# Editing a minibinder against a DUF1993 protein

The target is a DUF1993 domain-containing protein from Betaproteobacteria.

Target sequence: MRDAPHRHTASVPVFDRYLGQLGGLLDIAEAAGDPAVLDARLVAGMLPFGVQVEIACNFALRACFPLAGEPVPPYGDFPGTFAGLHDRMARVRTMIGLLPPAAFTRDTPIADQAGCALVTLPPDTFLFQYALPNFFFHVGAAYHILRQRGLAVGKADFDGFHKY

Starting binder sequence: MIRELTPEDEEIFRELIRRALGEDIASEMVDALVEVFRKLGVGPEDGEFFIPAARDSDSPEEAARKLREAIIIAL

All structures and changes in binding described here are computed predictions, and none has been checked by experiment.

## Design 1: L75A

Leu75, the binder's last residue, sits just beyond helix 4 and rests against target Ile55. With alanine there, predicted binding is essentially unchanged, so the starting design remains the current lead. Ala75 still reaches Ile55, and its backbone hydrogen-bonds to target Arg62. Elsewhere, binder Leu40 picks up target Leu47 and binder Glu4 leaves target Ala44. The extra length of leucine appears dispensable.

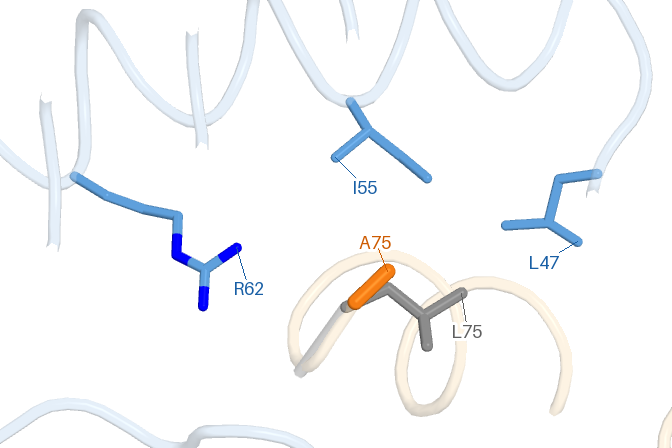
The L75A edit, with the old side chain in gray, the new one in orange, and target Leu47, Ile55 and Arg62 in blue. These views use one predicted model apiece and draw its polar contacts as dashes; a bond that most other predictions lack is treated as absent in the text.

## Design 2: A74Q

Binder Ala74, on helix 4, lies against target Gln113 and Gly115 and shares a backbone-to-backbone hydrogen bond with that glycine. Glutamine is predicted to weaken binding, and the edit is dropped. The variant has no reliable modelled pose, so its contacts cannot be read. Plausibly, a long side chain is awkward where two backbones approach so closely.

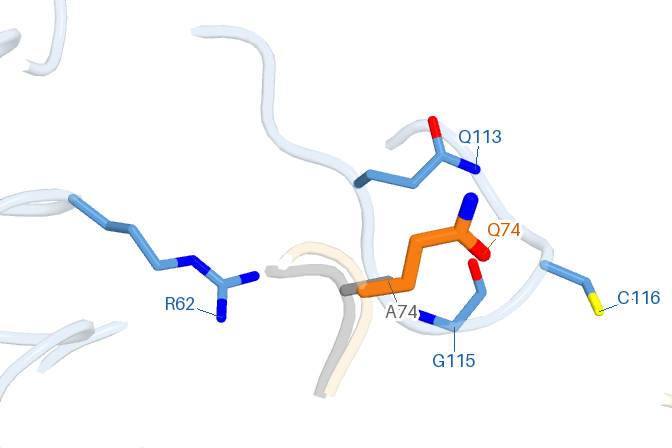
A74Q, shown with target Arg62, Gln113, Gly115 and Cys116.

## Design 3: F50K

Phe50, on binder helix 3, only grazes target Gly115 and Cys116. Predicted binding is sharply reduced when it becomes lysine, so phenylalanine stays. No dependable placement emerges for this design, and such light contacts hardly explain so large a loss. The ring may support the binder's own packing, a job that a flexible, charged side chain would do poorly.

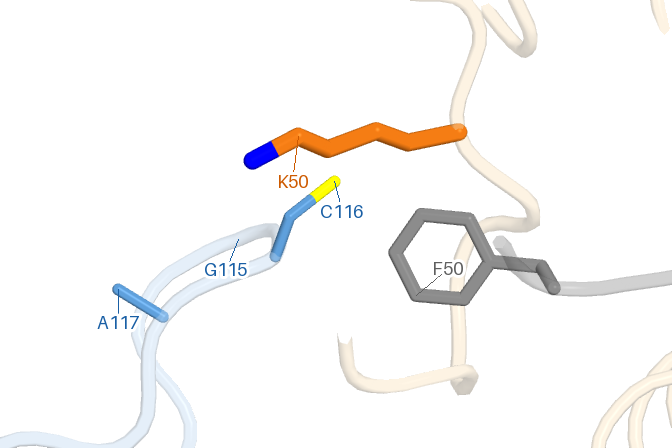
The F50K variant superimposed on the earlier design's pose, beside target Gly115, Cys116 and Ala117.

## Design 4: K39Y

Lys39, on binder helix 2, engages the target through a backbone hydrogen bond to Arg41. Tyrosine is predicted to boost binding greatly, and this design becomes the current lead.

Tyr39 keeps the backbone bond, adds a hydrogen bond to target Asp39 and leans on target Pro48. Binder Leu75 also gains target Leu47, while binder Ile2 loses target Gly45 and Met46, and binder Ile72 loses target Ile55. The likely explanation is that the side chain now takes part in the interface: tyrosine offers both a flat face for the proline ring and a hydroxyl suited to a polar neighbor.

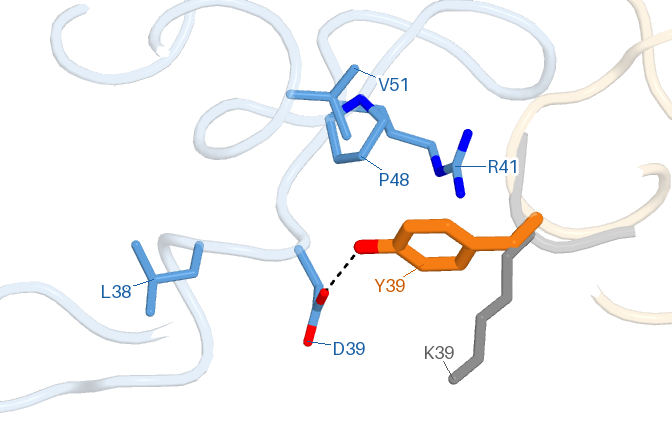
K39Y among target Leu38, Asp39, Arg41, Pro48 and Val51.

## Design 5: L75A

In the current lead, binder Leu75 touches both Leu47 and Ile55 of the target. Trimming it to alanine leaves predicted binding about level, and the edit is not kept. Ala75 holds Ile55 and bonds through its backbone to target Arg62, but gives up Leu47. Other residues may compensate, since binder Leu40 now meets Leu47 and binder Ile72 regains Ile55.

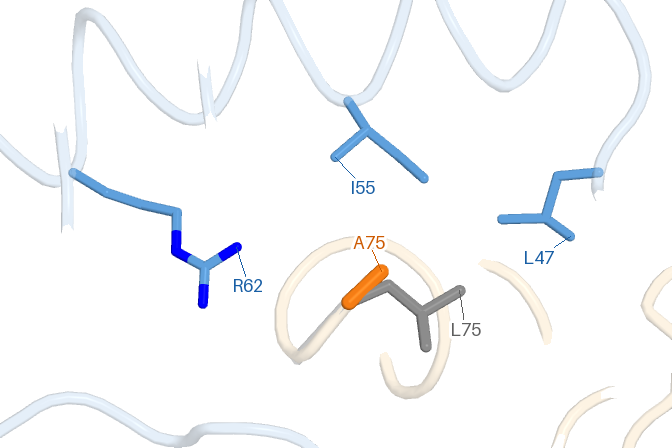
L75A in the Tyr39 background, with target Leu47, Ile55 and Arg62.

## Design 6: L40Y

Binder Leu40, on helix 2, makes a hydrophobic contact with target Val51. A tyrosine here is predicted to diminish binding, so leucine is retained. Tyr40 still touches Val51, and binder Ile72 gains target Ile55, so the contacts alone do not explain the loss. A rigid ring with a polar tip may suit this nonpolar spot less well than leucine.

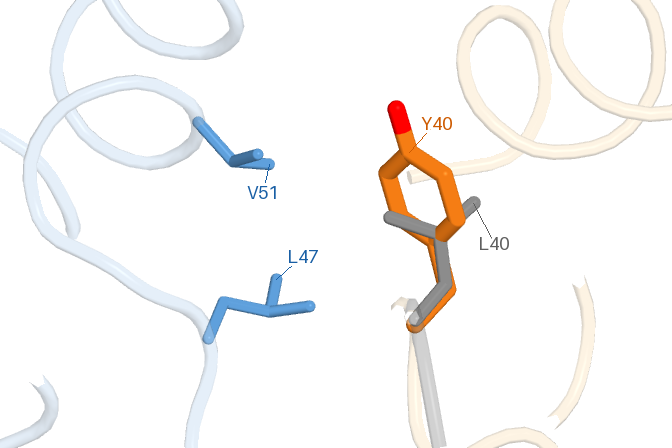
L40Y next to target Leu47 and Val51.

## Design 7: E4Y

Glu4, in the binder's N-terminal loop, sits against target Ala44. Swapping it for tyrosine reduces predicted binding, and the current lead stands. Tyr4 only brushes Ala44. The edit seems to trade a well-solvated charge for a ring that finds little surface to cover.

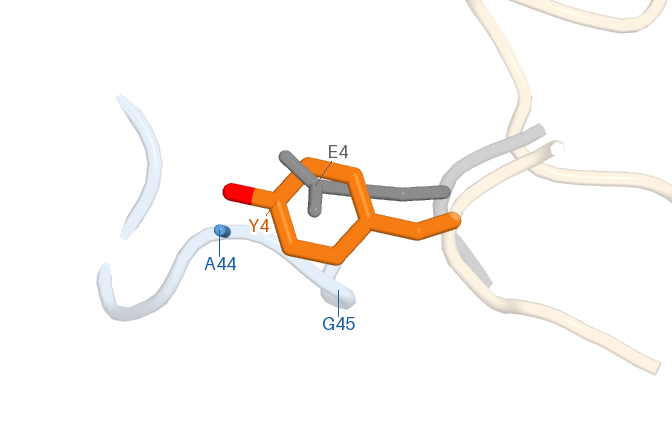
E4Y near target Ala44 and Gly45.

## Design 8: E69Q

Glu69, on binder helix 4, has no persistent contact with the target. Its neutral counterpart, glutamine, is predicted to strengthen binding, and the edit joins K39Y in the current lead. Gln69 makes only glancing contact with target Glu54, Tyr75 and Gly76. Because the two side chains are so similar in shape, the benefit is probably electrostatic, with one less negative charge near the acidic Glu54.

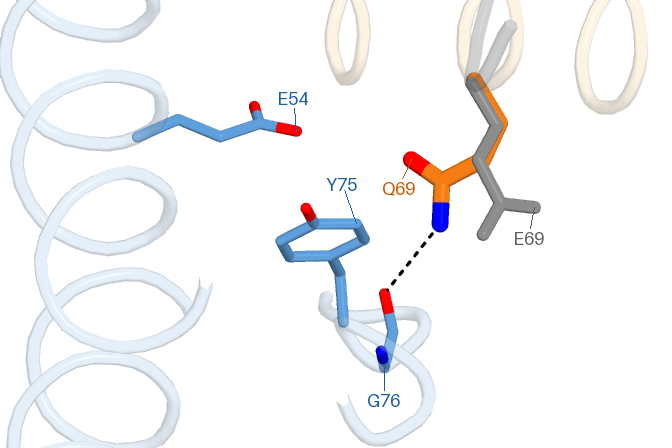
E69Q, shown with target Glu54, Tyr75 and Gly76.

## Design 9: I73R

Binder Ile73, on helix 4, rests on target Tyr75 while its backbone hydrogen-bonds to target Arg62. Predicted binding is reduced with arginine, which is not carried forward. Arg73 keeps the Tyr75 contact, and binder Ile72 gains target Ile55, but the bond to Arg62 disappears. A long, positive side chain near another arginine may shift the helix end enough to break that bond.

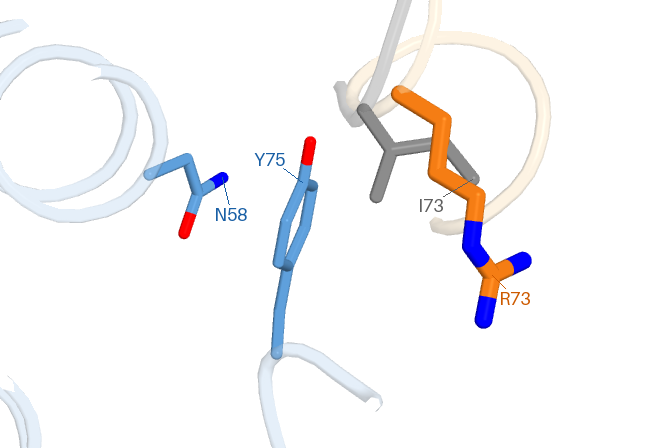
I73R beside target Asn58 and Tyr75.

## Design 10: L75A

With Tyr39 and Gln69 in place, the binder's terminal Leu75 still spans target Leu47 and Ile55. Alanine makes no appreciable difference to predicted binding, and leucine stays. Ala75 again keeps Ile55, loses Leu47 and forms a backbone bond to target Arg62. Binder Leu40 takes up Leu47 and binder Phe50 settles against target Gly115, suggesting that small adjustments offset the shorter side chain.

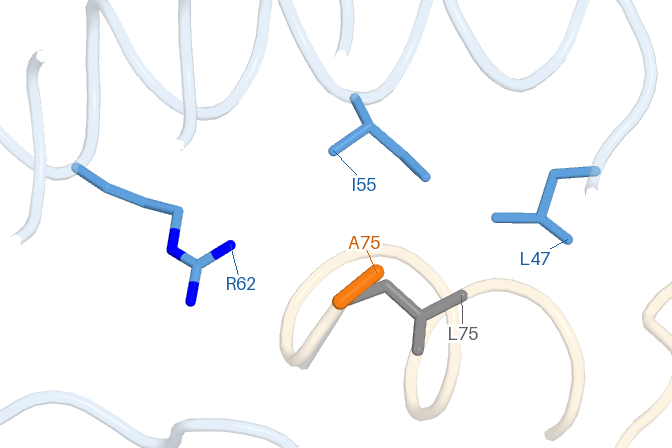
L75A in the Tyr39 and Gln69 background, with target Leu47, Ile55 and Arg62.

## Design 11: F50Y

This edit adds a hydroxyl to binder Phe50, the helix 3 ring that skims target Gly115 and Cys116. Predicted binding is effectively unchanged, so the current lead holds. Tyr50 hydrogen-bonds to the backbone of Gly115, which may only repay the cost of taking those groups out of water. Together with F50K, this suggests that the ring is what matters here.

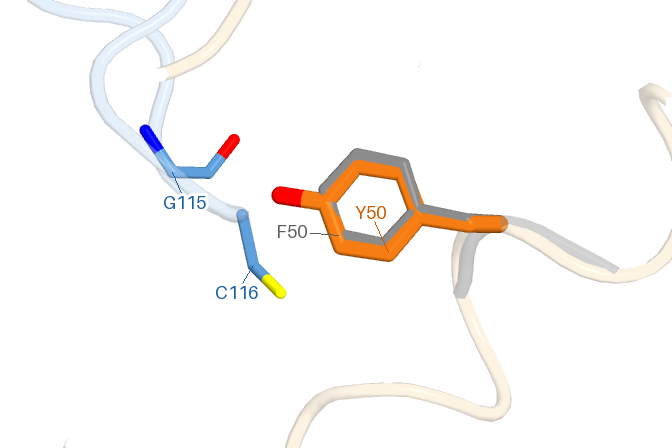
F50Y alongside target Gly115 and Cys116.

## Design 12: F13L

Phe13 belongs to binder helix 1 and makes no lasting contact with the target. With leucine in its place, predicted binding is improved, and the current lead now carries F13L, K39Y and E69Q.

Leu13 does not engage the target either, so the effect is presumably indirect. Binder Phe50 now sits against target Cys116, while binder Glu4 loses target Ala44. A smaller hydrophobic residue may let the helices settle differently, though the contacts do not establish this.

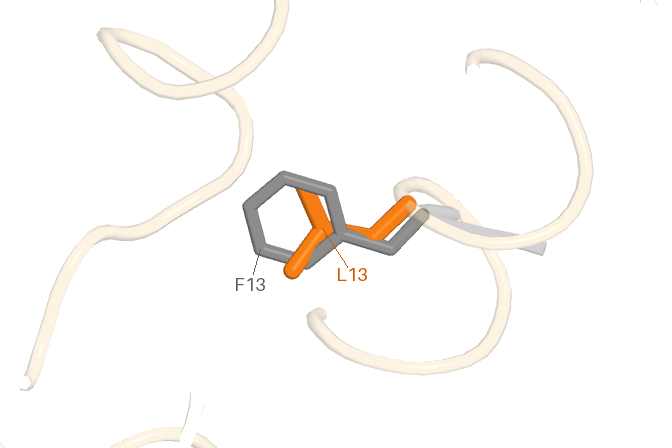
F13L, with no target residue near enough to be drawn.

## Design 13: A74Q

In the current lead, binder Ala74 on helix 4 touches target Gly115 and hydrogen-bonds to it backbone to backbone. The edit to glutamine is predicted to diminish binding and is set aside. Gln74 keeps the hydrogen bond, but its packing moves from Gly115 to target Gln113. Binder Phe49 and Phe50 both lose target Cys116, and binder Leu75 loses a backbone bond it now makes to target Arg62 in the lead. Making room for glutamine appears to loosen the surrounding interface.

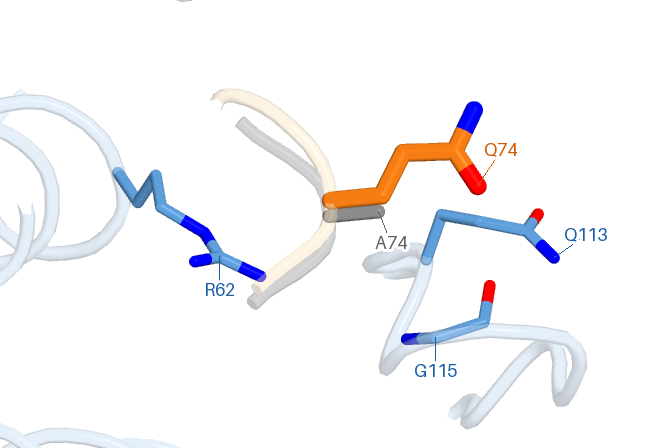
A74Q in the Leu13 background, with target Arg62, Gln113 and Gly115.

## Design 14: A74S

Here binder Ala74, lying against target Gly115, becomes serine. Predicted binding stays about the same, and alanine is retained. Ser74 preserves both the packing and the backbone bond with Gly115, although binder Leu75 slips off target Leu47. Since a small polar residue is tolerated, the trouble with glutamine is more likely size than polarity.

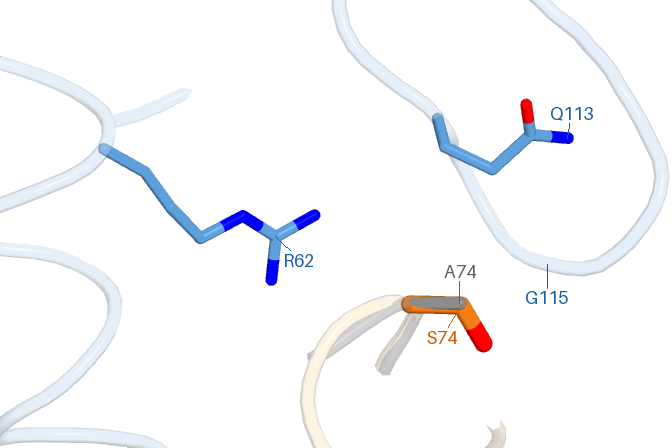
A74S, shown with target Arg62, Gln113 and Gly115.

## Design 15: I72R

Ile72, on binder helix 4, is tucked against Val51 and Glu54 on a target helix. Arginine is predicted to weaken binding severely, so the edit is discarded. The pose is too uncertain to assign new contacts. Although Glu54 might look like a salt-bridge partner, this position probably needs compact nonpolar packing, and burying a large charged group would be costly.

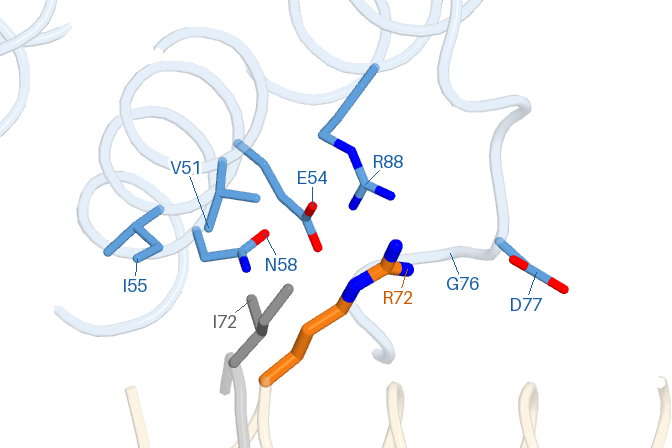
I72R with target Val51, Glu54, Ile55, Asn58, Gly76, Asp77 and Arg88.

## Design 16: F49W

Binder Phe49, on helix 3, covers target Gln113 and Cys116. Enlarging it to tryptophan reduces predicted binding, and phenylalanine stays. Trp49 retains Cys116 but loses Gln113. The larger indole presumably cannot lie in a way that reaches both, so its extra surface does not translate into a better fit.

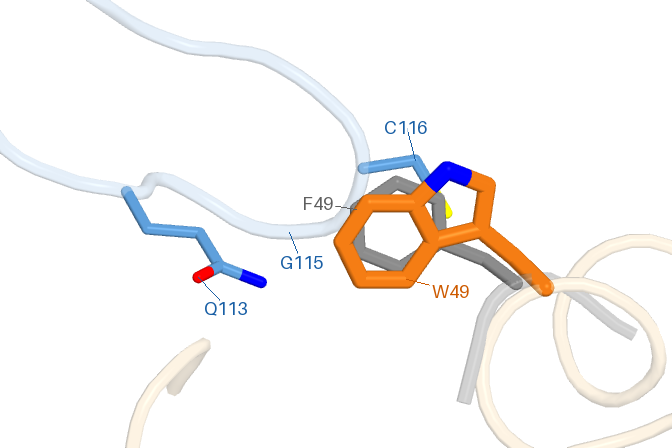
F49W near target Gln113, Gly115 and Cys116.

## Design 17: I73V

This edit shortens binder Ile73, the helix 4 residue that contacts target Tyr75 and bonds through its backbone to target Arg62. Predicted binding is about unchanged, and the current lead is kept. Val73 preserves both interactions. Unlike arginine, a smaller branched hydrophobic residue seems able to hold this helix end in place.

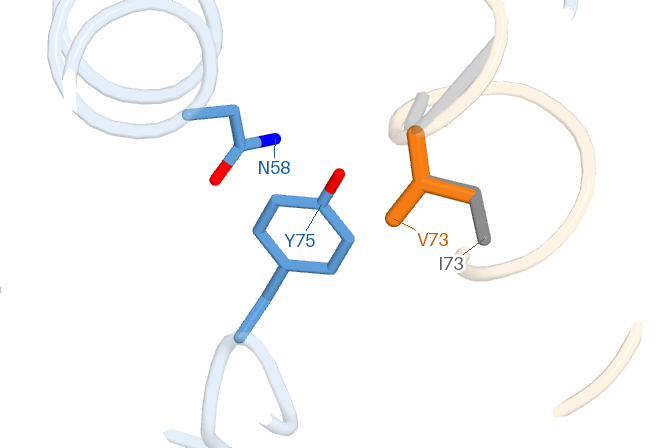
I73V beside target Asn58 and Tyr75.

## What this target wants from a binder

The best design overall is design 12, which carries F13L, K39Y and E69Q. Its interface is confidently modelled, and its predicted binding is far stronger than that of the start.

Final binder sequence: MIRELTPEDEEILRELIRRALGEDIASEMVDALVEVFRYLGVGPEDGEFFIPAARDSDSPEEAARKLRQAIIIAL

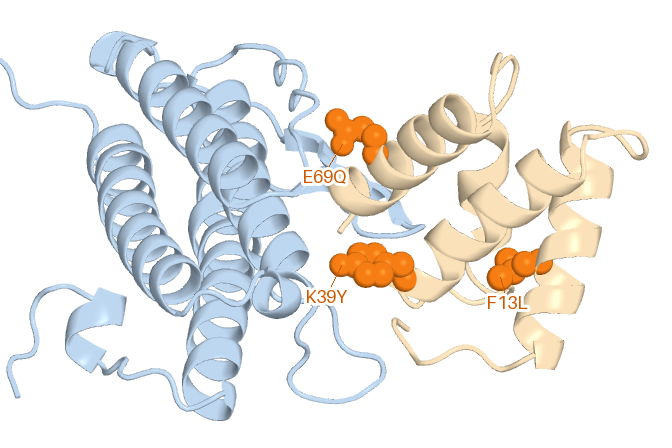
The whole final complex, with the target in pale blue, the binder in pale orange and the side chains that differ from the start as orange spheres.

On binder helix 2, the predictions favor tyrosine at position 39, reaching target Asp39 and Pro48, and leucine over tyrosine at position 40, against target Val51. On helix 3, they favor phenylalanine over tryptophan at 49, across target Gln113 and Cys116, and either phenylalanine or tyrosine at 50.

On helix 4, they favor isoleucine at 72, isoleucine or valine at 73, and a small residue at 74, preserving the backbone bonds to target Arg62 and Gly115. In the final model, binder Arg65 and Arg68 form salt bridges with target Asp77 and Glu54, respectively. Neither arginine was edited, but this acidic surface fits the predicted preference for glutamine over glutamate at binder position 69.

Binder position 75 accepts leucine or alanine, and away from the interface leucine is favored over phenylalanine at 13. Binder Ile2 and Asp46 touch target Leu47 and Cys116, respectively, though their importance is untested. Above all, the predictions argue against long, positively charged side chains at binder positions 50, 72 and 73, and against the bulkier replacements tried at 4, 40, 49 and 74.